Researcher: Which surface of the target, the head-tail adaptor protein from Arsenicicoccus, does this three-helix minibinder cover? These are the two chains at the start.

Target sequence: MKLSDQIEIVTARTWEDGFGEVQYDWAHPTLVWTLPAQVTYLSTALNDGGGDFMLSQELRVIVPVVGFDAAKHRVRWRGTLYQANGQPLIRMRGGTPHHLTIPIKLVTG

Starting binder sequence: SKDAEKWAEIQRLLNERMRAWRIKNGFPTGKDVSVDRMFALMMTLEDPEDRRAFQDAYVELYVKLFVLEDEAQ

The two are predicted to dock like this:
């Protein structure tokens, strides 16, 4: 396992609005972790389907075992913000948690 | 198995060394050395410099214990 990339796990500042609901400020994320990582694309072909003009915006991140809550945390990589694309997966070695795999996708809207 | 015992020992060693690091540097240690509790304690550190120092210590130990050992195979 090579962790030659670097990512940031970020969270939103929260506040309670006039209705008692928690609001999230993703325009100003707060840094939680700076981690070594391995970032890979989930798409194996840029030209698959002939009309695809961009890499898949769905990625896989491998990081040390840390707390990650898909509802509260996002990943920032190379300055771009990604949200969780499913539950983080704990990968095992001999029944011991070894690393965390986080599927992520671009935040769109 | 011997592989399972190896990785369980590595995880225990990480937790013990992180607890020792917190004691040496005057950070809260809590009663529980579990990974979840350790990260909850980190989030109670409001000073960004303290949080950074915790993260750097954890990442350094993780790389030495989990990554380098995995690559030695």
């Amino acid at each position: 396992m090579k962790l030659s990339d670097q990512i940031e796990i970020v969270t939103a500042r929260t506040w309670e609005d006039g209705f008692g609901e928690v609001q999230y400020d993703w325009a100003h994320p707060t840094l939680v972790w700076t981690l070594p990582a391995q970032v890979t694309y989930l798409s194996t072909a840029l030209n698959d389907g002939g009309g695809d003009f961009m890499l898949s915006q769905e990625l896989r991140v491998i990081v040390p075992v840390v707390g990650f809550d898909a509802a509260k945390h996002r990943v920032r990589w190379r300055g771009t913000l990604y949200q969780a694309n499913g539950q983080p997966l704990i990968r095992m070695r001999g029944g011991t948690p070894h690393h965390l795999t986080i599927p992520i996708k671009l935040v769109t809207g | 198995s011997k592989d399972a015992e190896k990785w369980a020992e590595i995880q225990r060693l990480l937790n013990e060394r992180m607890r020792a690091w917190r004691i040496k540097n005057g950070f809260p240690t809590g009663k529980d050395v579990s990974v979840d509790r350790m990260f909850a304690l980190m989030m109670t550190l409001e000073d960004p410099e303290d949080r950074r120092a915790f993260q750097d210590a954890y990442v350094e130990l993780y790389v030495k214990l989990f990554v380098l050992e995995d690559e030695a195979q």

Modeller: It covers a mostly greasy patch built from neighbouring strands. One strand runs from target Leu31 to Pro36, with Trp33 as its broad aromatic feature. Beside it lie Val63 to Val66, then Arg93 and the stretch from Thr96 to His99, while the target's first residues, Met1 to Leu3, edge the site. The patch offers flat hydrophobic surface, exposed backbone that can take hydrogen bonds, and a positive charge at Arg93.

In the starting design, binder helix 1 lies near target Arg93 and Thr96. Helix 2 brings Phe39 and Met42 to target Trp33. Helix 3 crosses the patch with Gln55, Tyr58, Tyr62, Phe66 and Asp70. All of this is computed, the outcomes as much as the structures: a prediction model's score for the interface labels each mutant, and no assay has been done. Whether any of these designs really binds is unknown.

Researcher: The starting design is the first baseline. True or false: Y58M, in the middle of helix 3, makes the binder a weaker binder of the target.

Modeller: True, it is predicted to become much weaker. In the baseline, binder Tyr58 lies against target Trp33 and its side chain hydrogen-bonds to the backbone of target Val65. With Met58 the model finds no placement it trusts, so there are no new contacts to read. Methionine is greasy but has neither an aromatic ring nor a hydroxyl, which probably matters here. The baseline stays as it was.

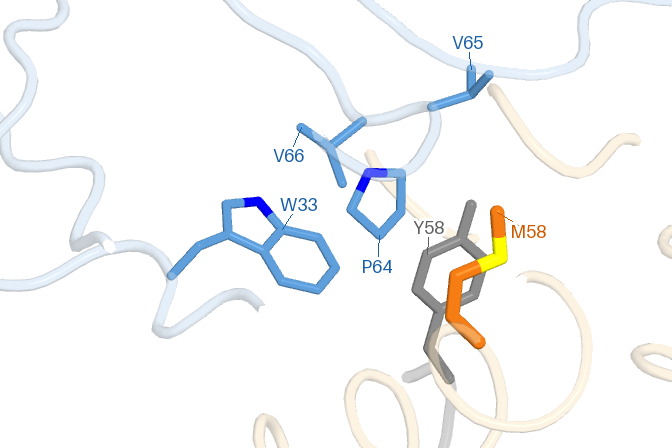
Close-up of Y58M laid onto the earlier design's pose, with the old side chain gray, the new one orange, and target residues Trp33, Pro64, Val65 and Val66 blue. Each close-up shows one of several predicted models, with close polar atoms joined by dashes; the text counts only contacts that most of the models share.

Researcher: Could D32E and Y62W together give the binder a tighter hold on the target? Residue 32 is in the loop before helix 2, and residue 62 is on helix 3.

Modeller: Yes, a tighter hold is predicted, and this double mutant becomes the baseline. Binder Tyr62 lies on target Pro64 and bonds through its side chain to the backbone of target His98. Trp62 keeps both contacts and adds target Leu3 and His99, plausibly because its ring system is larger. Nearby, binder Glu71 picks up a bond to the backbone of target Met1 as Asp70 gives one up. Residue 32 has no lasting target contact before or after. The changes came together, so neither can take the credit yet.

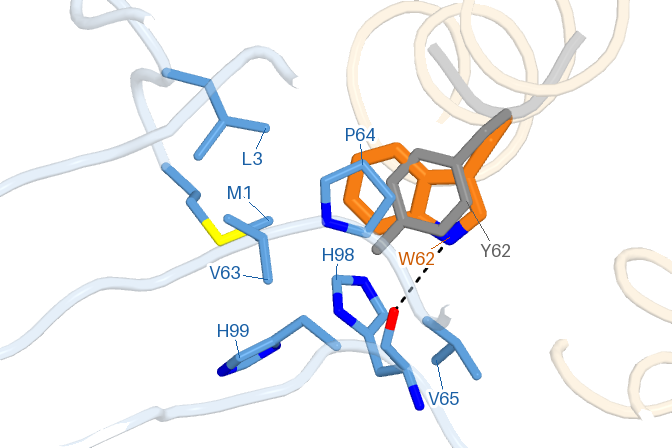
Close-up of Y62W, with target residues Met1, Leu3, Val63, Pro64, Val65, His98 and His99.

Researcher: Staying at that position, is W62N likely to hurt the interaction with the target?

Modeller: Yes, it likely hurts it, and badly. Binder Trp62 was spread over target Leu3, Pro64 and His99 while bonding to the His98 backbone. With Asn62 the predicted complex loses its definition. Asparagine is polar and small, so it probably cannot replace that hydrophobic cover. The baseline keeps Trp62.

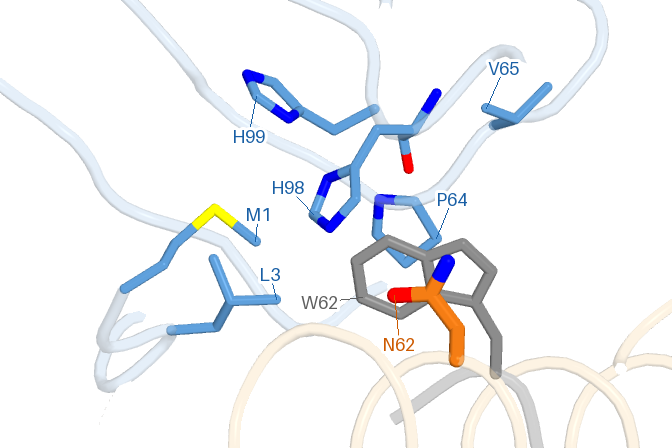
Close-up of W62N laid onto the earlier design's pose, with target residues Met1, Leu3, Pro64, Val65, His98 and His99.

Researcher: True or false: W7H on helix 1 with Q55V on helix 3 makes the binder a weaker binder.

Modeller: True, much weaker by prediction. Binder Trp7 covers target Arg93, Thr96 and His98, while Gln55 rests on target Trp33 and bonds to the backbone of target Val32. The model cannot place the mutant reliably. Histidine is smaller than tryptophan, and valine cannot make a side-chain hydrogen bond, so either change could be costly. This pair cannot say which one is. The baseline is unchanged.

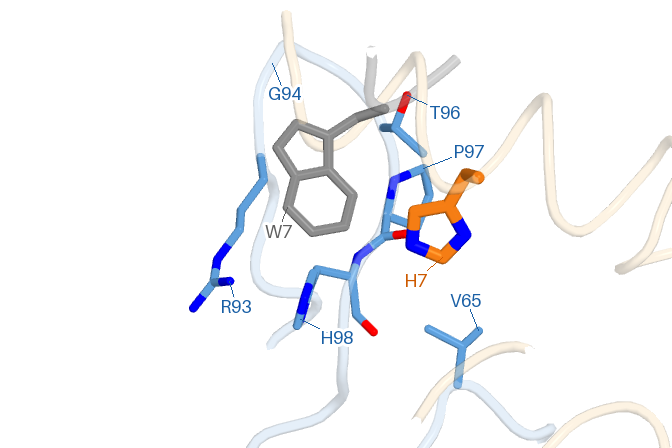
Close-up of W7H laid onto the earlier design's pose, with target residues Val65, Arg93, Gly94, Thr96, Pro97 and His98.

Researcher: Could D3Q and Q11H, both on helix 1, give a tighter hold?

Modeller: No, a far looser hold is expected. Binder Asp3 only grazes target Gly94 in this baseline, and Gln11 lies against target Thr96. Those modest contacts don't explain so large a drop, and the mutant has no dependable pose to inspect. D3Q does remove a negative charge near target Arg93, but the two changes can't be separated. Neither is carried forward.

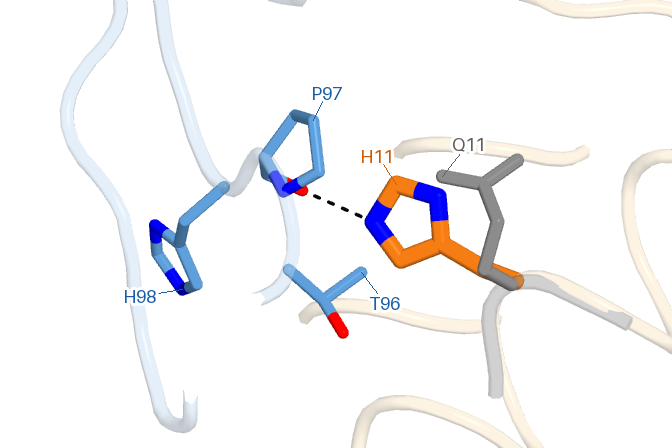
Close-up of Q11H, with target residues Thr96, Pro97 and His98.

Researcher: Is Q55K, on its own, likely to hurt the interaction?

Modeller: No, the interaction probably stays about the same. Lys55 keeps what Gln55 had: the side-chain bond to the backbone of target Val32 and the contact with target Trp33. Lysine is long and polar, which plausibly lets it stand in. Helix 1 does shift its contacts. Binder Asp3 forms a salt bridge with target Arg93 and reaches Thr96, while Trp7 leaves both residues and Ala4 leaves Gly94. Binder Lys6 also comes near Arg93, a pairing of like charges. None of that moves the prediction much, and the baseline keeps Gln55.

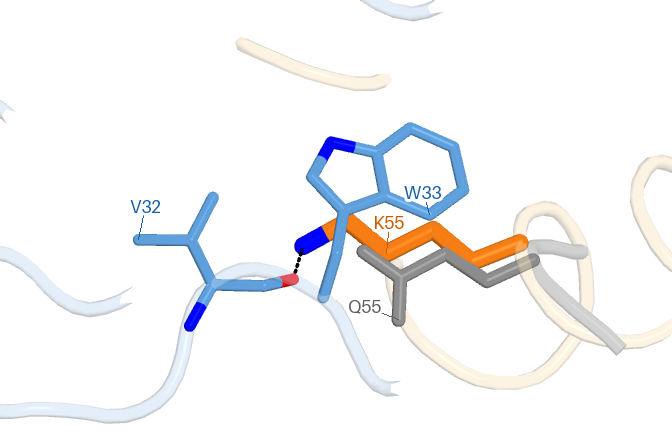
Close-up of Q55K, with target residues Val32 and Trp33.

Researcher: True or false: Q11H with Y58V makes a weaker binder.

Modeller: True, with a large predicted loss. Gln11 had its contact with target Thr96, and Tyr58 its place on target Trp33 plus the bond to the Val65 backbone. Neither replacement can be assessed in a trustworthy pose. Valine lacks the ring and hydroxyl of tyrosine, just as methionine did, so Y58V is a reasonable suspect, though the pair doesn't prove it. The baseline stands.

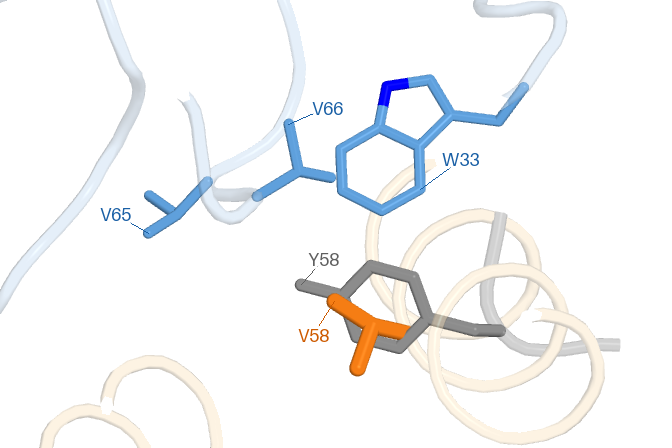
Close-up of Y58V, with target residues Trp33, Val65 and Val66.

Researcher: Could F39Y, on helix 2, tighten the hold?

Modeller: No, a looser hold is predicted, by a clear but not drastic margin. Binder Phe39 lies against target Trp33, Val65 and Val66. Tyr39 merely brushes Trp33 and Val32, although binder Val35 gains contact with target Val65. The added hydroxyl is polar, which may suit this greasy pocket less well. Phe39 stays in the baseline.

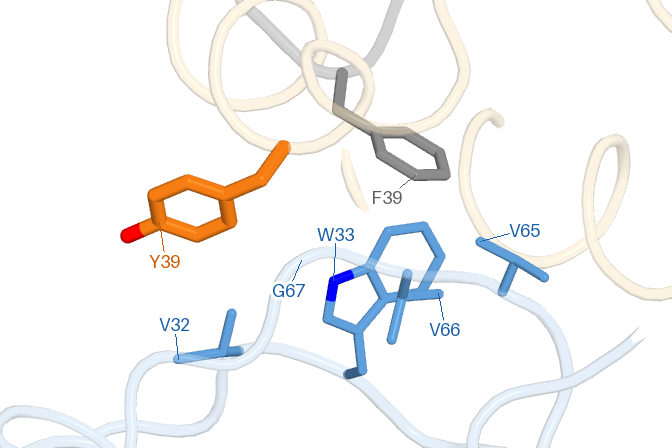
Close-up of F39Y, with target residues Val32, Trp33, Val65, Val66 and Gly67.

Researcher: Is Y58E likely to hurt the interaction?

Modeller: Yes, severely, according to the prediction. Tyr58 again gives up its contact with target Trp33 and its bond to the Val65 backbone, and no convincing arrangement replaces them. Glutamate brings a negative charge to a hydrophobic spot and has no ring, a likely reason for the loss. The baseline retains Tyr58.

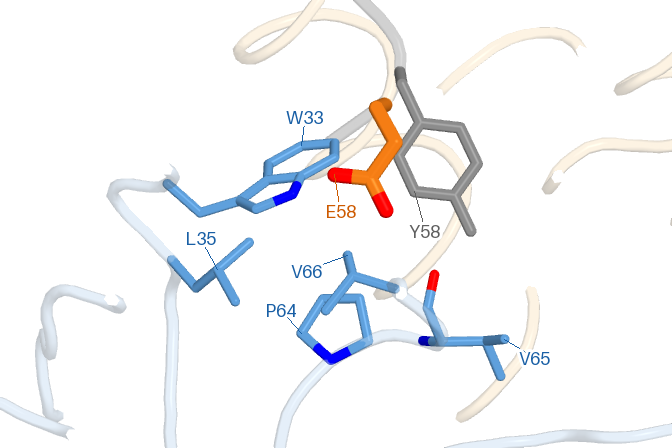
Close-up of Y58E laid onto the earlier design's pose, with target residues Trp33, Leu35, Pro64, Val65 and Val66.

Researcher: True or false: W7S together with Y58L weakens the binder.

Modeller: True, it is predicted to become far weaker. Trp7 covered target Arg93, Thr96 and His98, and Tyr58 held target Trp33 and the Val65 backbone. The model is unsure where this mutant sits. Serine is tiny beside tryptophan, and leucine is greasy but not aromatic. Other replacements of Tyr58 also fared badly, but here the share due to W7S stays open. Nothing is carried forward.

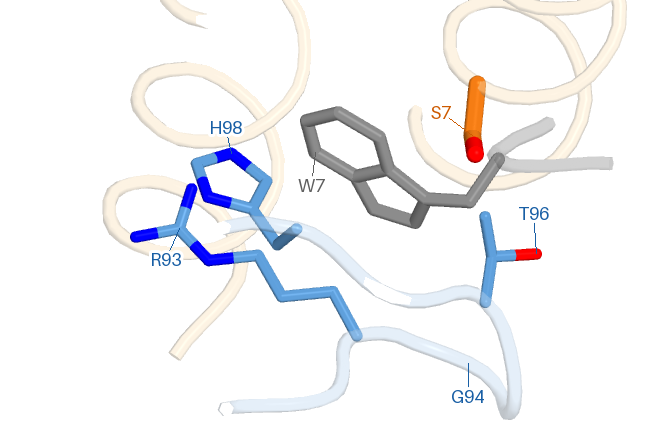
Close-up of W7S laid onto the earlier design's pose, with target residues Arg93, Gly94, Thr96 and His98.

Researcher: Could F66Y, near the end of helix 3, give a tighter hold?

Modeller: No, a much looser one is predicted. Phe66 touches target His98 with its ring and hydrogen-bonds to it through its own backbone. Tyr66 still touches His98, but the backbone bond is gone, as is the bond from binder Glu71 to the backbone of target Met1. The extra hydroxyl may fit poorly here, though the lost contacts seem modest for so large a drop. The baseline keeps Phe66.

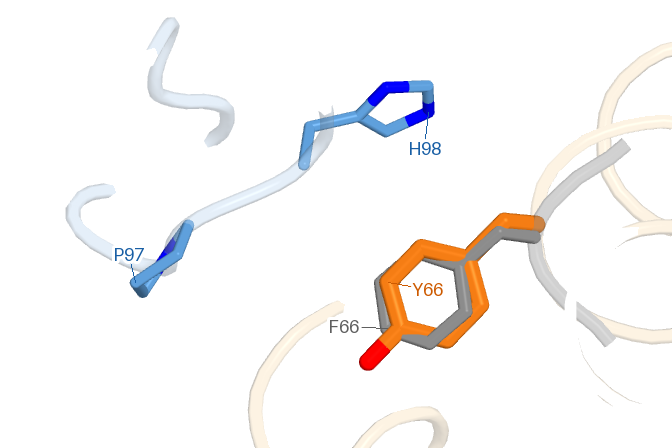
Close-up of F66Y, with target residues Pro97 and His98.

Researcher: Is W62Y, which restores the original residue at that position, likely to hurt the interaction?

Modeller: No, it should actually help, and this mutant becomes the baseline. Tyr62 keeps target Pro64 and the side-chain bond to the His98 backbone, and exchanges Leu3 and His99 for Met1. On helix 1, binder Asp3 now pairs with target Arg93 and touches Thr96, and Ser1 bonds to Thr96. Trp7 lets go of Arg93 and Thr96, and Ala4 of Gly94. The opposite charges of Asp3 and Arg93 may help, but Q55K showed the same salt bridge without a gain, so the cause is unsettled. The baseline now differs from the starting design only by D32E.

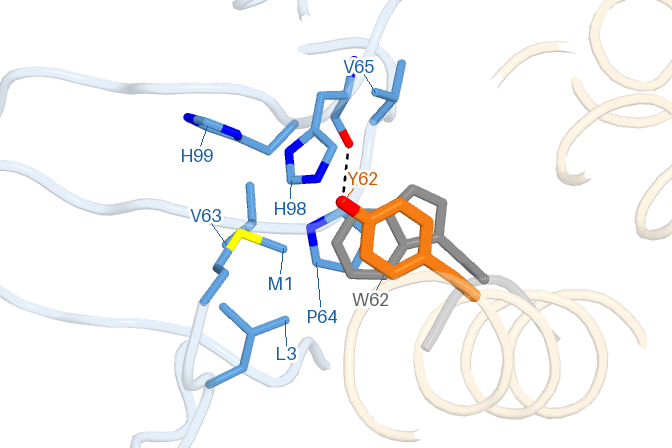
Close-up of W62Y, with target residues Met1, Leu3, Val63, Pro64, Val65, His98 and His99.

Researcher: True or false: on this new baseline, Q55L makes a weaker binder.

Modeller: True, much weaker by prediction. Leu55 still lies on target Trp33 and adds Leu35, but the bond to the Val32 backbone disappears. Leucine's side chain cannot form hydrogen bonds, which probably accounts for part of the loss. Binder Tyr58 also comes away from Trp33, while Trp7 gains target Pro97 and Phe39 gains Val66. Those extra greasy contacts don't rescue the mutant, and Gln55 remains.

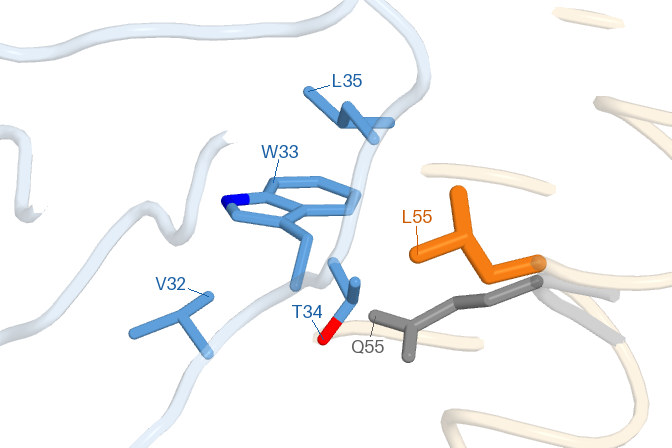
Close-up of Q55L, with target residues Val32, Trp33, Thr34 and Leu35.

Researcher: Could A4E, at the start of helix 1, give a tighter hold?

Modeller: No, the hold is predicted to stay similar. Ala4 only skims target Thr96, and the longer Glu4 rests against it properly. Meanwhile binder Ser1 loses its hydrogen bond to the same threonine. One contact gained for one lost may be why little changes. The baseline keeps Ala4.

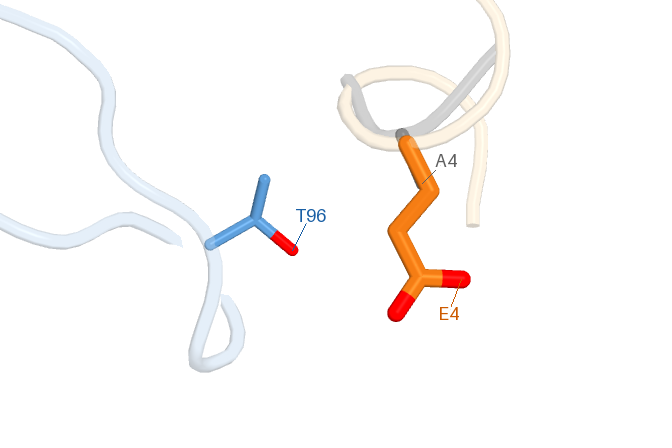
Close-up of A4E, with target residue Thr96.

Researcher: Are Y62R and E71Q, both on helix 3, likely to hurt the interaction?

Modeller: Yes, they likely hurt it a great deal. Tyr62 touches target Met1 and Pro64 and bonds to the His98 backbone, while Glu71 has only slight contact with target Met1 and Lys2. The mutant's pose can't be relied on. Arginine replaces an aromatic ring with a positive charge, an unpromising swap on a greasy surface, but E71Q came with it and the blame can't be assigned. The baseline is unaltered.

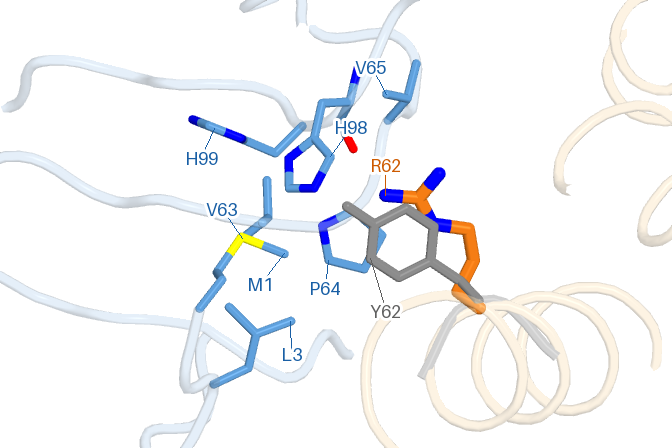
Close-up of Y62R laid onto the earlier design's pose, with target residues Met1, Leu3, Val63, Pro64, Val65, His98 and His99.

Researcher: True or false: F39Y, now paired with R51L on helix 3, weakens the binder.

Modeller: False; its predicted binding barely shifts. Tyr39 stays on target Trp33 and adds a hydrogen bond to it. Leu51 loses the side-chain bond that Arg51 made to the backbone of target Leu31. Binder Trp7 gains target Pro97 and Val59 gains Trp33, while Met42 leaves Trp33. Gains and losses may roughly cancel. So tyrosine at 39 isn't always costly, although R51L could be masking an effect. Neither change is kept.

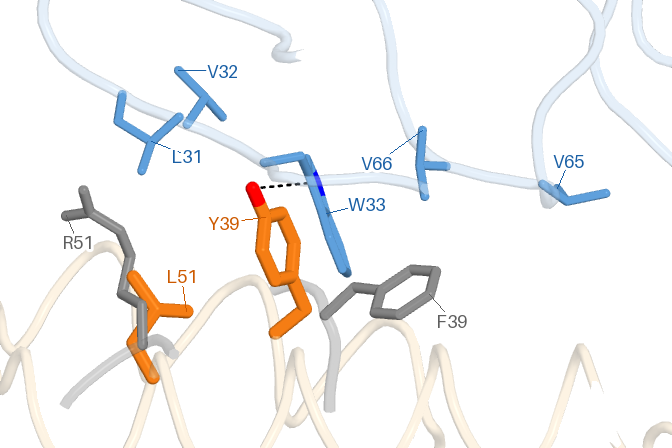
Close-up of F39Y and R51L, with target residues Leu31, Val32, Trp33, Val65 and Val66.

Researcher: Could A4E with L65D, the latter on helix 3, tighten the hold?

Modeller: No, a far looser hold is predicted. Ala4 has its faint contact with target Thr96, and Leu65 has no lasting contact with the target at all. No pose of the mutant earns confidence. A4E alone changed little, so suspicion falls on L65D or on the combination. Aspartate puts a charge where a greasy side chain was, which might disturb the binder itself, but the contacts can't confirm that. The baseline stays.

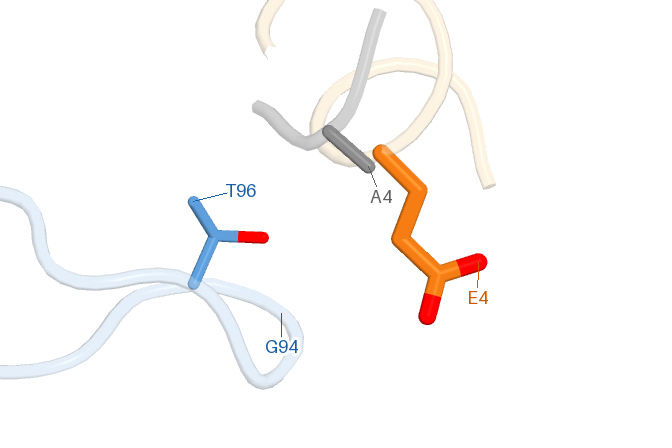
Close-up of A4E, with target residues Gly94 and Thr96.

Researcher: Are E49K and V63L, both on helix 3, likely to hurt the interaction?

Modeller: Yes, they likely weaken it, though not drastically. Residue 49 has no steady target contact either way. Binder Leu63 settles on target Pro36, which Val63 hardly reached. At helix 1, however, Asp3 loses its salt bridge with target Arg93 and its contact with Thr96, and Ser1 loses its bond to Thr96. Trp7 returns to Arg93 and Thr96, and Ala4 to Gly94. Losing the charge pair may contribute, but neither change can be singled out. The baseline keeps Glu49 and Val63.

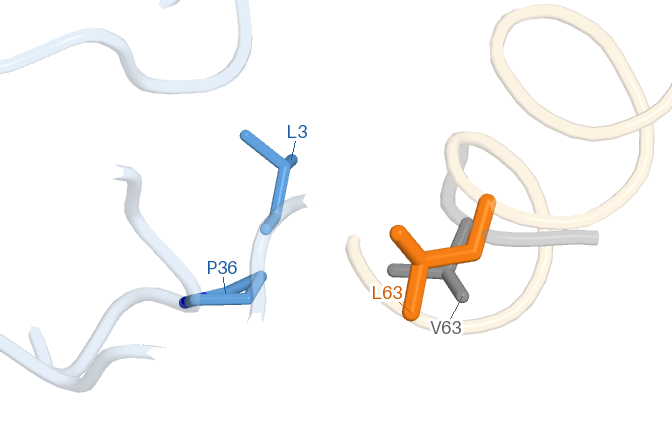
Close-up of V63L, with target residues Leu3 and Pro36.

Researcher: True or false: D3F with Q55E makes a weaker binder.

Modeller: True, much weaker by prediction. Asp3 pairs with target Arg93 and touches Thr96; Gln55 bonds to the Val32 backbone and lies on Trp33. The mutant yields no pose worth interpreting. Phenylalanine cannot form the salt bridge, and glutamate adds a negative charge at 55, so both are suspects and neither is isolated. The baseline holds.

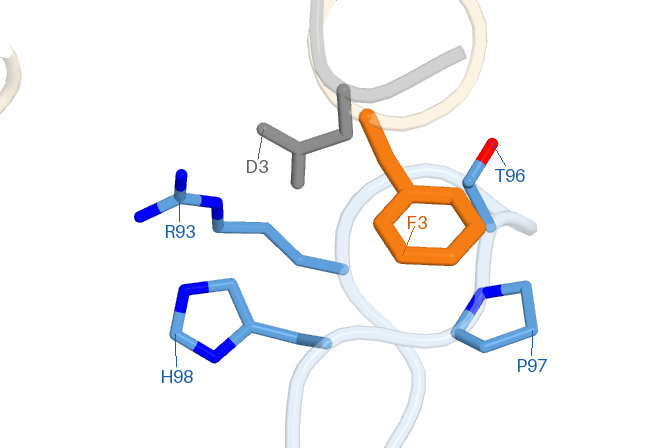
Close-up of D3F laid onto the earlier design's pose, with target residues Arg93, Thr96, Pro97 and His98.

Researcher: Which design is the overall best, then?

Modeller: The baseline set by W62Y, which is the starting design with D32E alone. It is predicted to be a far stronger binder than the start. Residue 32 has no steady target contact, so the contacts don't explain the size of that gain.

Final binder sequence: SKDAEKWAEIQRLLNERMRAWRIKNGFPTGKEVSVDRMFALMMTLEDPEDRRAFQDAYVELYVKLFVLEDEAQ

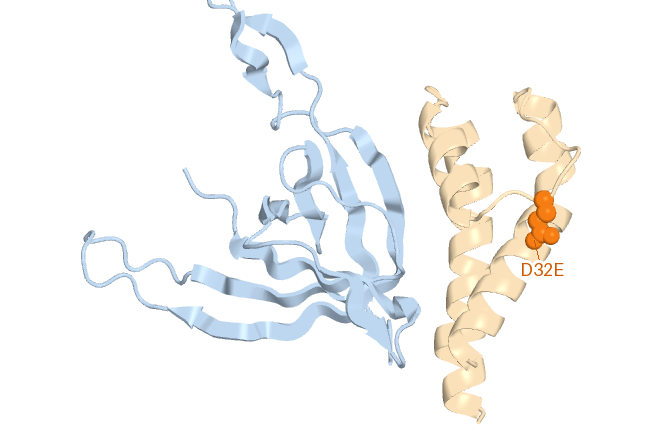
The whole final complex, with the target pale blue, the binder pale orange, and the side chains that differ from the start shown as orange spheres.

Researcher: What does this target want from a binder?

Modeller: The predictions favor tyrosine at binder position 58, against target Trp33 and the Val65 backbone. Methionine and glutamate each failed there alone, and valine and leucine failed in pairs. Position 62 wants a large aromatic that also bonds to the His98 backbone: tyrosine scores above tryptophan, asparagine does badly, and arginine did badly alongside E71Q.

Position 55 needs a polar side chain that reaches the Val32 backbone while resting on Trp33. Glutamine and lysine manage it; leucine doesn't. Valine and glutamate are doubtful, having been tried only in pairs. Phenylalanine is the safer choice at 39, where tyrosine gave mixed results, and at 66, where tyrosine was costly.

On helix 1, Asp3 facing target Arg93 makes sense by charge, and Trp7 is worth keeping, but neither was tested alone. Position 4 tolerates glutamate. Avoid trading the central aromatics for small, charged or merely greasy side chains, and be wary of a charge at 65. The D32E result is a reminder that a residue without target contacts can still matter to the prediction.